# Tuning a minibinder against a bacterial haloacid dehalogenase

The target is a bacterial haloacid dehalogenase, or possibly one domain of it.

Target sequence: MANKKLFQKLLKDYTDYNEKRHEMIKEASDALKKSKQAIFSLHRGDMKEAEKLLKEIRVIFKKLKGWIKKEEGLKYEGVYRAALEEYVEGQMFYNFLKGEKIDFINDIEIGYEEYLSGLCDFTGELVRKAVVLVTEGKREEIIRYKKVMEQIIEELIKFDLVGKLRQKYDEAKRNLKRMEEIFYDIKIRK

Starting minibinder sequence: RISPILRIAQSILDEADDEVDDFRDRHGDDGDDDDDDDDDDFAFLFERKAFLFHVLVDLFIRIRR

Folding the sequences together gives this model.
């Protein structure tokens, strides 16, 4: 015989969480989409649109922080963590294109996993931007891209990364190799 | 032999092309999609693919000079 009050409580707990989960997924998905749009804007050279989108994303994360204080399990939702990773990538890319160094991102609480994942993905955006800049005749601007990618790889070697982060680091190493190939290619064409 | 920068640009375009195809396969022809959000997502992926295609073309023209 099963206790019906037990299942009534389990149903309520499940239903209550699931309602919050749906709202978290909705808002976090919006932040993720806006981050991808911001990154695309940066590739087109539209710094103002990227800045606008990044501000909207920070408003979303401020809201989500409040929800997580009330229901801490929400911070483990995959879309929330993906949105954080993509935001790190986009904000870092924006900051770097403005001439700033790779530094803390302090306006949102970001765990080391999300930061490091975004940092590795950022190297891919630098390769893509370098290709765009070459089509625009701006090959001198990519010199600092290669330098920061070298520094990133030099720092991440010290971490002895494993698992998913190791895979991200290996991708970042491949991105540095691609950047080296771009440099060689444009050098011999002069 | 293909130049390294053209190979890299083609690879970037192929990845974008794969994303469009993967999205279409998951959401394509089952007929019961949540169509407003899916349409916006598809439009973004396609717009980005189109941009990268033009970048590849521009790169090809510049390199031949």
């Amino acid at each position: 015989m099963a206790n019906k009050k037990l299942f009534q409580k389990l149903l309520k707990d499940y239903t209550d969480y699931n309602e919050k989960r749906h709202e978290m997924i909705k808002e976090a998905s919006d932040a993720l989409k806006k981050s991808k749009q911001a990154i695309f804007s940066l590739h087109r050279g539209d710094m103002k649109e990227a800045e606008k989108l990044l501000k909207e994303i920070r408003v979303i994360f401020k809201k989500l922080k409040g929800w997580i204080k009330k229901e801490e399990g929400l911070k483990y939702e995959g879309v929330y963590r993906a949105a954080l990773e993509e935001y790190v990538e986009g904000q870092m890319f924006y900051n770097f294109l403005k001439g700033e160094k790779i530094d803390f991102i302090n306006d949102i609480e970001i765990g080391y996993e999300e930061y490091l994942s975004g940092l590795c993905d950022f190297t891919g955006e630098l390769v893509r931007k370098a290709v765009v800049l070459v089509t625009e005749g701006k090959r001198e601007e990519i010199i600092r891209y290669k330098k920061v990618m070298e520094q990133i790889i030099e720092e991440l070697i010290k971490f002895d990364l494993v698992g998913k982060l190791r895979q991200k680091y290996d991708e970042a190493k491949r991105n540095l190799k691609r950047m080296e190939e771009i440099f060689y290619d444009i050098k011999i064409r002069k | 032999r293909i130049s390294p920068i053209l190979r890299i640009a083609q690879s970037i375009l192929d990845e974008a092309d794969d994303e469009v195809d993967d999205f279409r396969d998951r959401h394509g022809d089952d007929g019961d999609d949540d169509d407003d959000d899916d349409d916006d997502d598809f439009a973004f992926l396609f717009e980005r693919k189109a941009f990268l295609f033009h970048v590849l073309v521009d790169l090809f023209i510049r390199i031949r000079r």

All structures and binding effects described here are computed predictions, not measurements.

## Nonpolar and charged contacts along the two helices

The first candidate, Phe44Val/Ile63Ser, ranks far worse than the starting design, which serves as the reference. In helix 2 of the binder, Phe44 lies against target Lys36, Gln37 and Phe40, while Ile63 rests on target Arg189. Both replacements are smaller and may give up useful packing, but the candidate has no reliable pose in which to check.

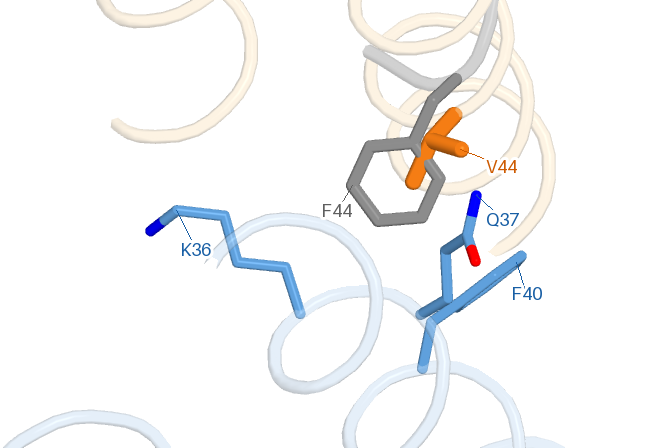
Phe44Val near target Lys36, Gln37 and Phe40, with the old side chain gray, the new one orange and target residues blue. Only one of the repeated predictions is pictured each time, with dashes for its possible hydrogen bonds; only those that persist from model to model count as bonds in the text.

Glu15Trp/Asp58Thr is strongly disfavored by the calculation. Glu15, in helix 1, forms a salt bridge with target Arg128, and Asp58, in helix 2, touches target Thr135. Tryptophan cannot form that bridge and needs much more room. With the binder's placement uncertain, however, either substitution could be responsible.

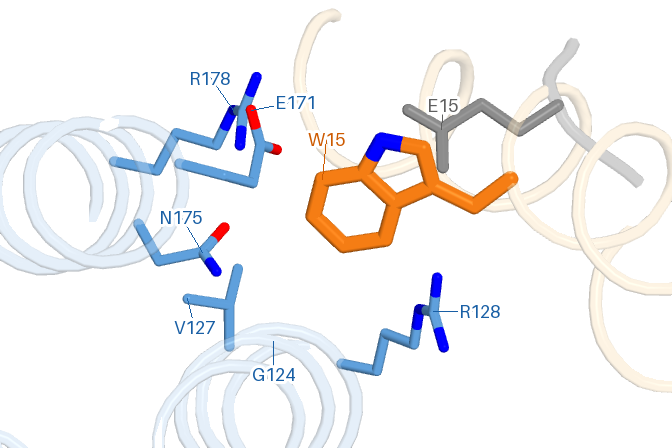
Glu15Trp with target residues including Arg128 and Arg178.

Ser11Tyr/Phe44Glu is far inferior by the score and yields no dependable complex. Ser11, in helix 1, only grazes target Arg178, and tyrosine adds considerable bulk there. Glutamate at 44 puts a charge where a ring meets target Phe40. Losing that ring is a plausible cost shared with Phe44Val, though neither is tested alone.

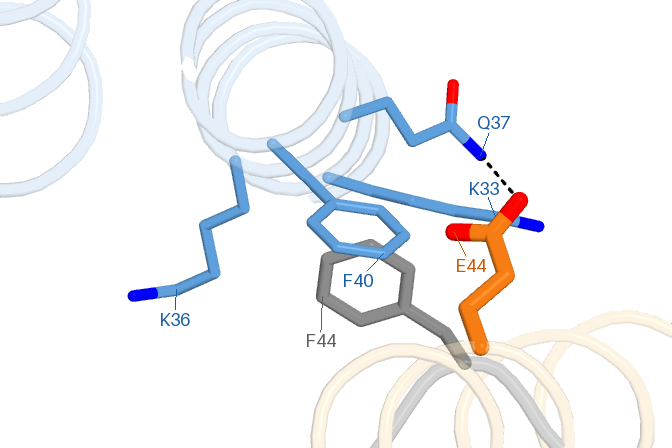
Phe44Glu beside target Lys33, Lys36, Gln37 and Phe40.

Ile8Asn/Arg48Val is predicted to impair binding severely. Ile8 nestles against target Arg178 and Ile182, a contact likely to suit a nonpolar side chain better than an amide. Arg48 reaches target Phe40, which short valine might miss. These remain inferences, since the model cannot place the candidate with confidence.

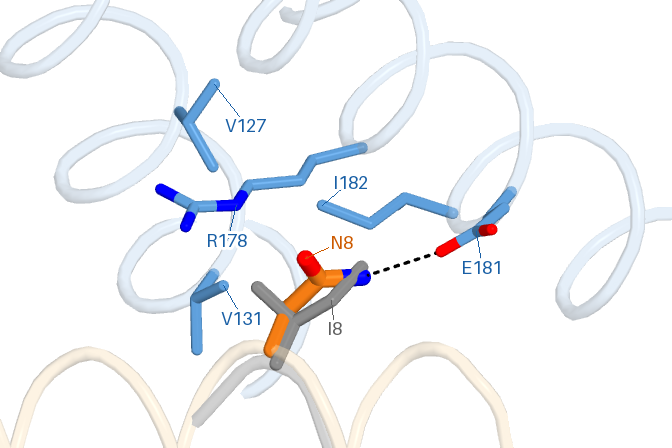
Ile8Asn near target Val131, Arg178 and Ile182.

## The patch around target Phe40 and Val132

Phe51Met/Leu59Ala ranks much worse than the reference, with no trustworthy pose. The binder's Phe51 sits among target Phe40, His43, Arg44 and Val132, and flexible methionine may fill that space less well than a flat ring. Alanine also removes most of the side chain with which Leu59 meets target Thr135.

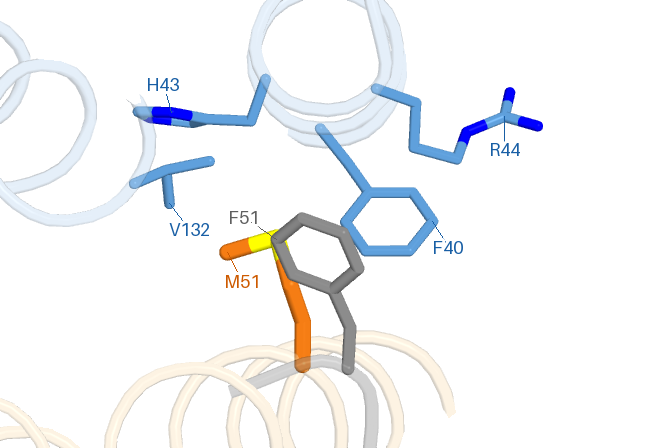
Phe51Met among target Phe40, His43, Arg44 and Val132.

The calculation also heavily disfavors Phe51Leu/Val55Tyr, and the binder's position is again unresolved. Leucine keeps position 51 hydrophobic but gives up the ring, while tyrosine may crowd the spot where Val55 touches target Val132. Both candidates lacking Phe51 fare badly, which suggests, without proving, that its shape matters.

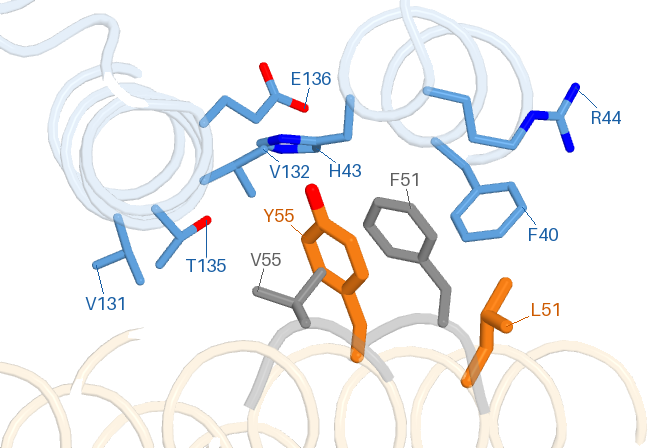
Phe51Leu/Val55Tyr with target residues including Phe40, His43, Val132 and Thr135.

## The start of helix 1

Ile5Leu/Asp17Glu/Asp38Ile leaves the ranking about the same. Like Ile5, Leu5 packs against target Val134, Ile182 and Asp185 and makes a backbone hydrogen bond to Asp185, so either isomer seems to fit. Binder positions 17 and 38 have no lasting target contact before or after. The starting design remains the reference.

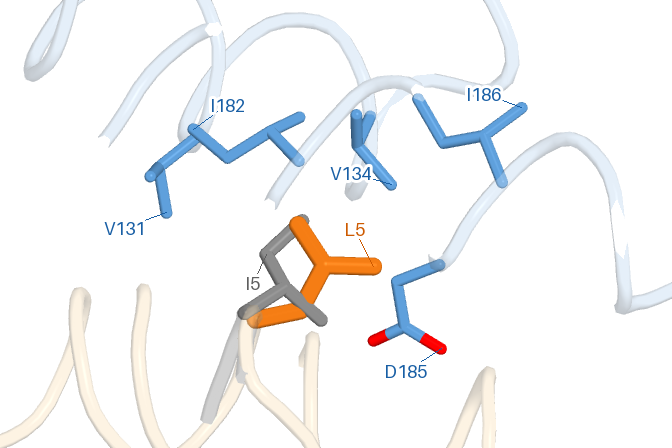
Ile5Leu beside target Val134, Ile182 and Asp185.

## Helix 2, from target Lys33 to Arg189

Asp41Phe/Phe42Leu is favored by the calculation and becomes the reference. Asp41's salt bridge with target Lys33 gives way to Phe41 lying against target Lys33 and Lys36. Lysine carries its charge on a long hydrocarbon stem, which can accommodate a ring. Salt bridges also appear from binder Asp38 to target Lys33 and from binder Glu19 to target Lys36. Position 42 makes no steady target contact with either residue, so Phe41 is the likelier contributor.

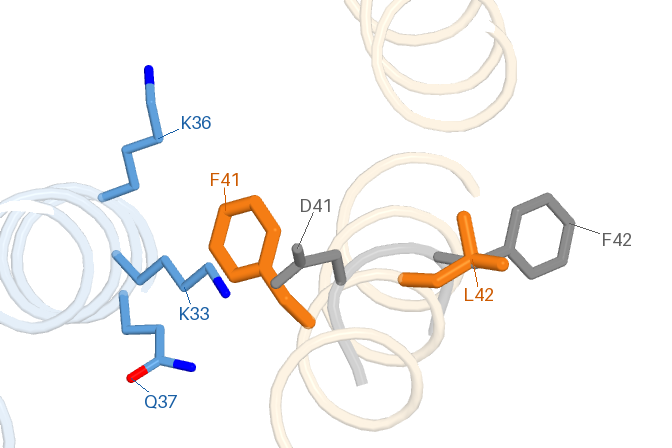
Asp41Phe/Phe42Leu near target Lys33, Lys36 and Gln37.

Val55Ile/Ile63Val is level with the new reference by the score and is not kept. Ile55 retains the contact with target Val132 and extends to Thr135. Val63 still rests on target Arg189 and adds a backbone hydrogen bond to it. These extra contacts bring no evident predicted benefit.

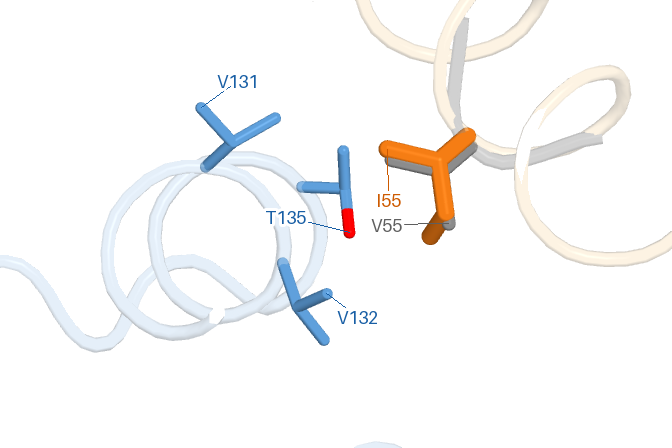
Val55Ile facing target Val131, Val132 and Thr135.

Phe41Glu/Ile63Val ranks worse. Glutamate might seem a natural partner for target Lys33 and Lys36, yet Glu41 holds no steady contact where Phe41 covers both. Binder Asp40 takes over the Lys33 salt bridge from Asp38. Val63 behaves as in the preceding candidate, which points to the lost ring as the probable cost.

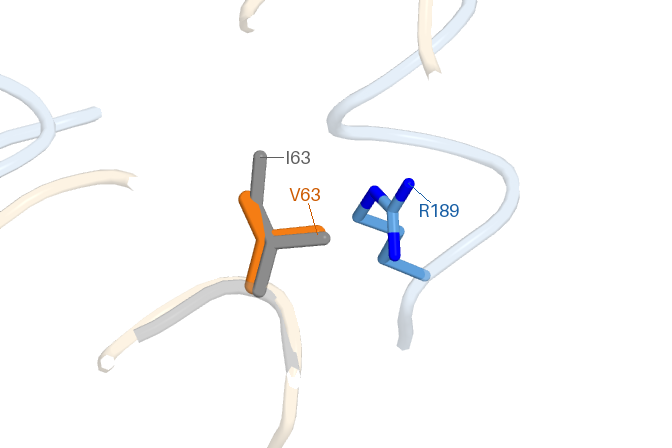
Ile63Val next to target Arg189.

## Contacts with target Arg128 and Glu181

Glu15Ala/Arg48Gln is predicted to leave binding essentially unchanged and is not adopted. Alanine loses the salt bridges that Glu15 makes with target Arg128 and Arg178 in this reference, and binder Arg62 stops packing against target Thr135. Gln48 still reaches target Phe40. Apparently the bridges are dispensable and position 48 needs no charge, so the earlier Glu15Trp/Asp58Thr result may reflect bulk at 15 or the change at 58.

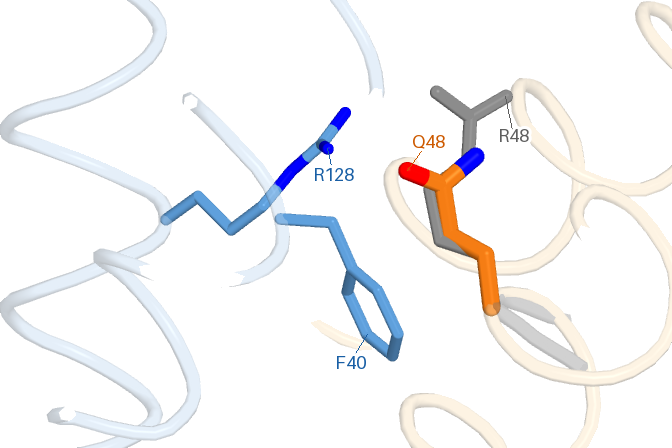
Arg48Gln with target Phe40 and Arg128.

Pro4Glu/Ile5Leu/Phe44Tyr is far inferior by the score. Pro4 packs against target Glu181 and Asp185, whereas Glu4 brings a like charge close to Glu181. Leu5 loses touch with target Val134. Tyr44 keeps the contacts of Phe44 and adds a hydrogen bond to the backbone of target Lys36.

Elsewhere, binder Arg7 and Glu19 lose their salt bridges to target Glu181 and Lys36. Binder Arg62 loses its hydrogen bond to the backbone of target Thr135 and approaches the positive target Arg139. Since Leu5 is tolerated in an earlier candidate, repulsion at position 4 is a reasonable suspect, although Tyr44 cannot be excluded.

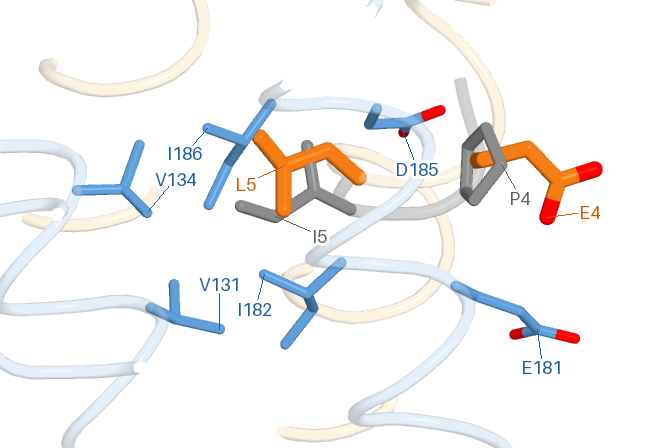
Pro4Glu/Ile5Leu near target Val134, Glu181, Ile182 and Asp185.

## Helix 2 along target Val132 and Thr135

Phe46Lys/Leu59Val/Arg62Ile is predicted to improve binding, and all three substitutions enter the reference. Arg62 packs against target Val134 and Thr135 and hydrogen-bonds to their backbone, but Ile62 keeps only the packing on Thr135. Val59 just brushes target Val131 and Thr135, where Leu59 rests on Thr135. Position 46 has no steady target contact in either form. The contacts do not explain the gain, though swapping a phenylalanine outside the interface for lysine may suit the binder's own surface.

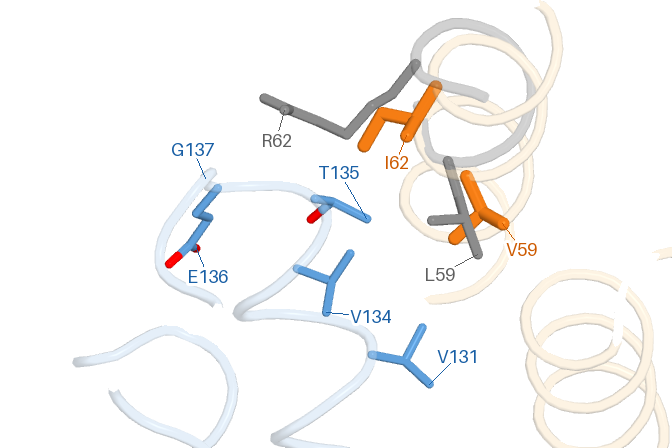
Leu59Val/Arg62Ile facing target Val131, Val134 and Thr135.

In this new background, Val55Ile/Ile63Val again ranks about even with the reference and is set aside. Ile55 touches target Val132 just as valine does. Either residue at 63 now both packs against target Arg189 and makes a backbone hydrogen bond to it. Binder Ile62 gains contact with target Val134, to no clear effect on the score.

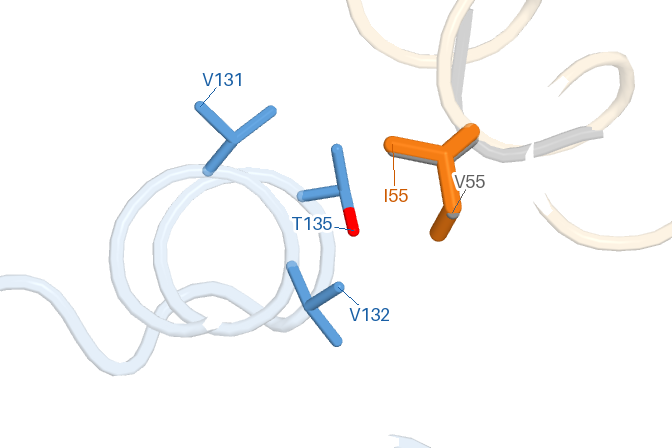
Val55Ile alongside target Val131, Val132 and Thr135.

Leu52Trp/Ile63Val is superior by the score and is carried forward. Leu52 has no steady target contact, whereas Trp52 spans target His43, Arg128 and Val132. Its broad indole suits a surface that combines a ring, an arginine and a nonpolar side chain. Binder Val55 loses its contact with target Val132, Ile62 gains one with target Val134, and Val63 preserves the interactions with target Arg189. Because Ile63Val brings no gain in its other pairings, tryptophan is the probable source of the advantage.

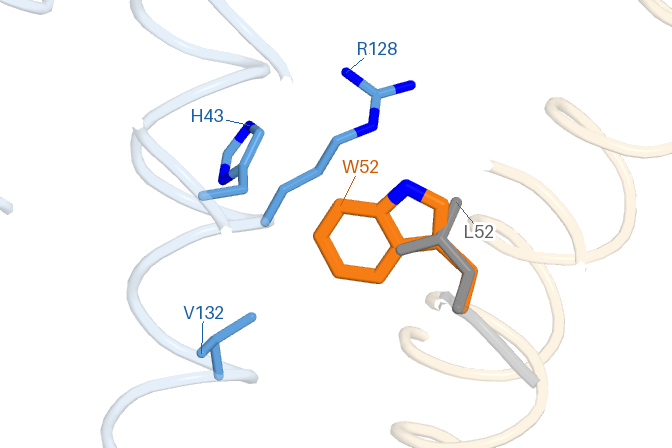
Leu52Trp against target His43, Arg128 and Val132.

## What the target wants from a binder

The best design carries Asp41Phe/Phe42Leu/Phe46Lys/Leu52Trp/Leu59Val/Arg62Ile/Ile63Val. It ranks far better than the starting design, and its interface is predicted with confidence.

Final sequence: RISPILRIAQSILDEADDEVDDFRDRHGDDGDDDDDDDDDFLAFLKERKAFWFHVLVDVFIIVRR

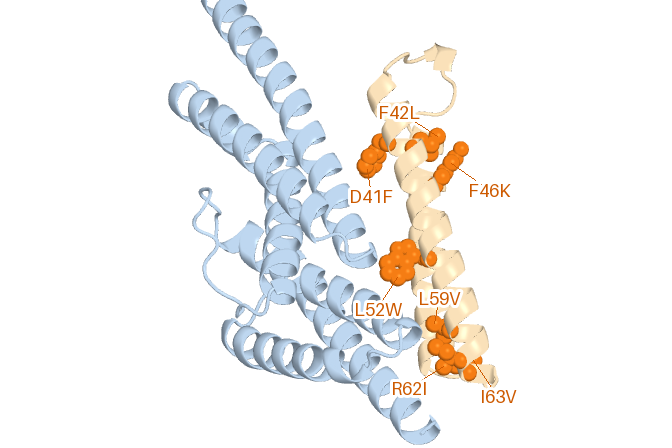
The final complex, with the target pale blue, the binder pale orange and side chains that differ from the start as orange spheres.

The predictions favor a run of aromatic side chains on helix 2: Phe41 on target Lys33 and Lys36, Phe44 and Phe51 around target Phe40, and Trp52 across target His43, Arg128 and Val132. Farther along, branched nonpolar residues at 62 and 63 suit target Val134, Thr135 and Arg189.

On helix 1, the favored designs keep Pro4, nonpolar side chains at 5 and 8 against target Ile182, and Arg7 paired with target Glu181. Binder Glu19 and Asp38 complement target Lys36 and Lys33, while the charges at 15 and 48 appear optional.

The calculations argue against replacing Phe44 or Phe51, putting a polar residue at 8, or placing an acid at 4 or 41, although each warning rests on combined substitutions. Overall, they favor covering this target's surface, including the stems of its lysines and arginines, with well-fitted rings over pairing every charge.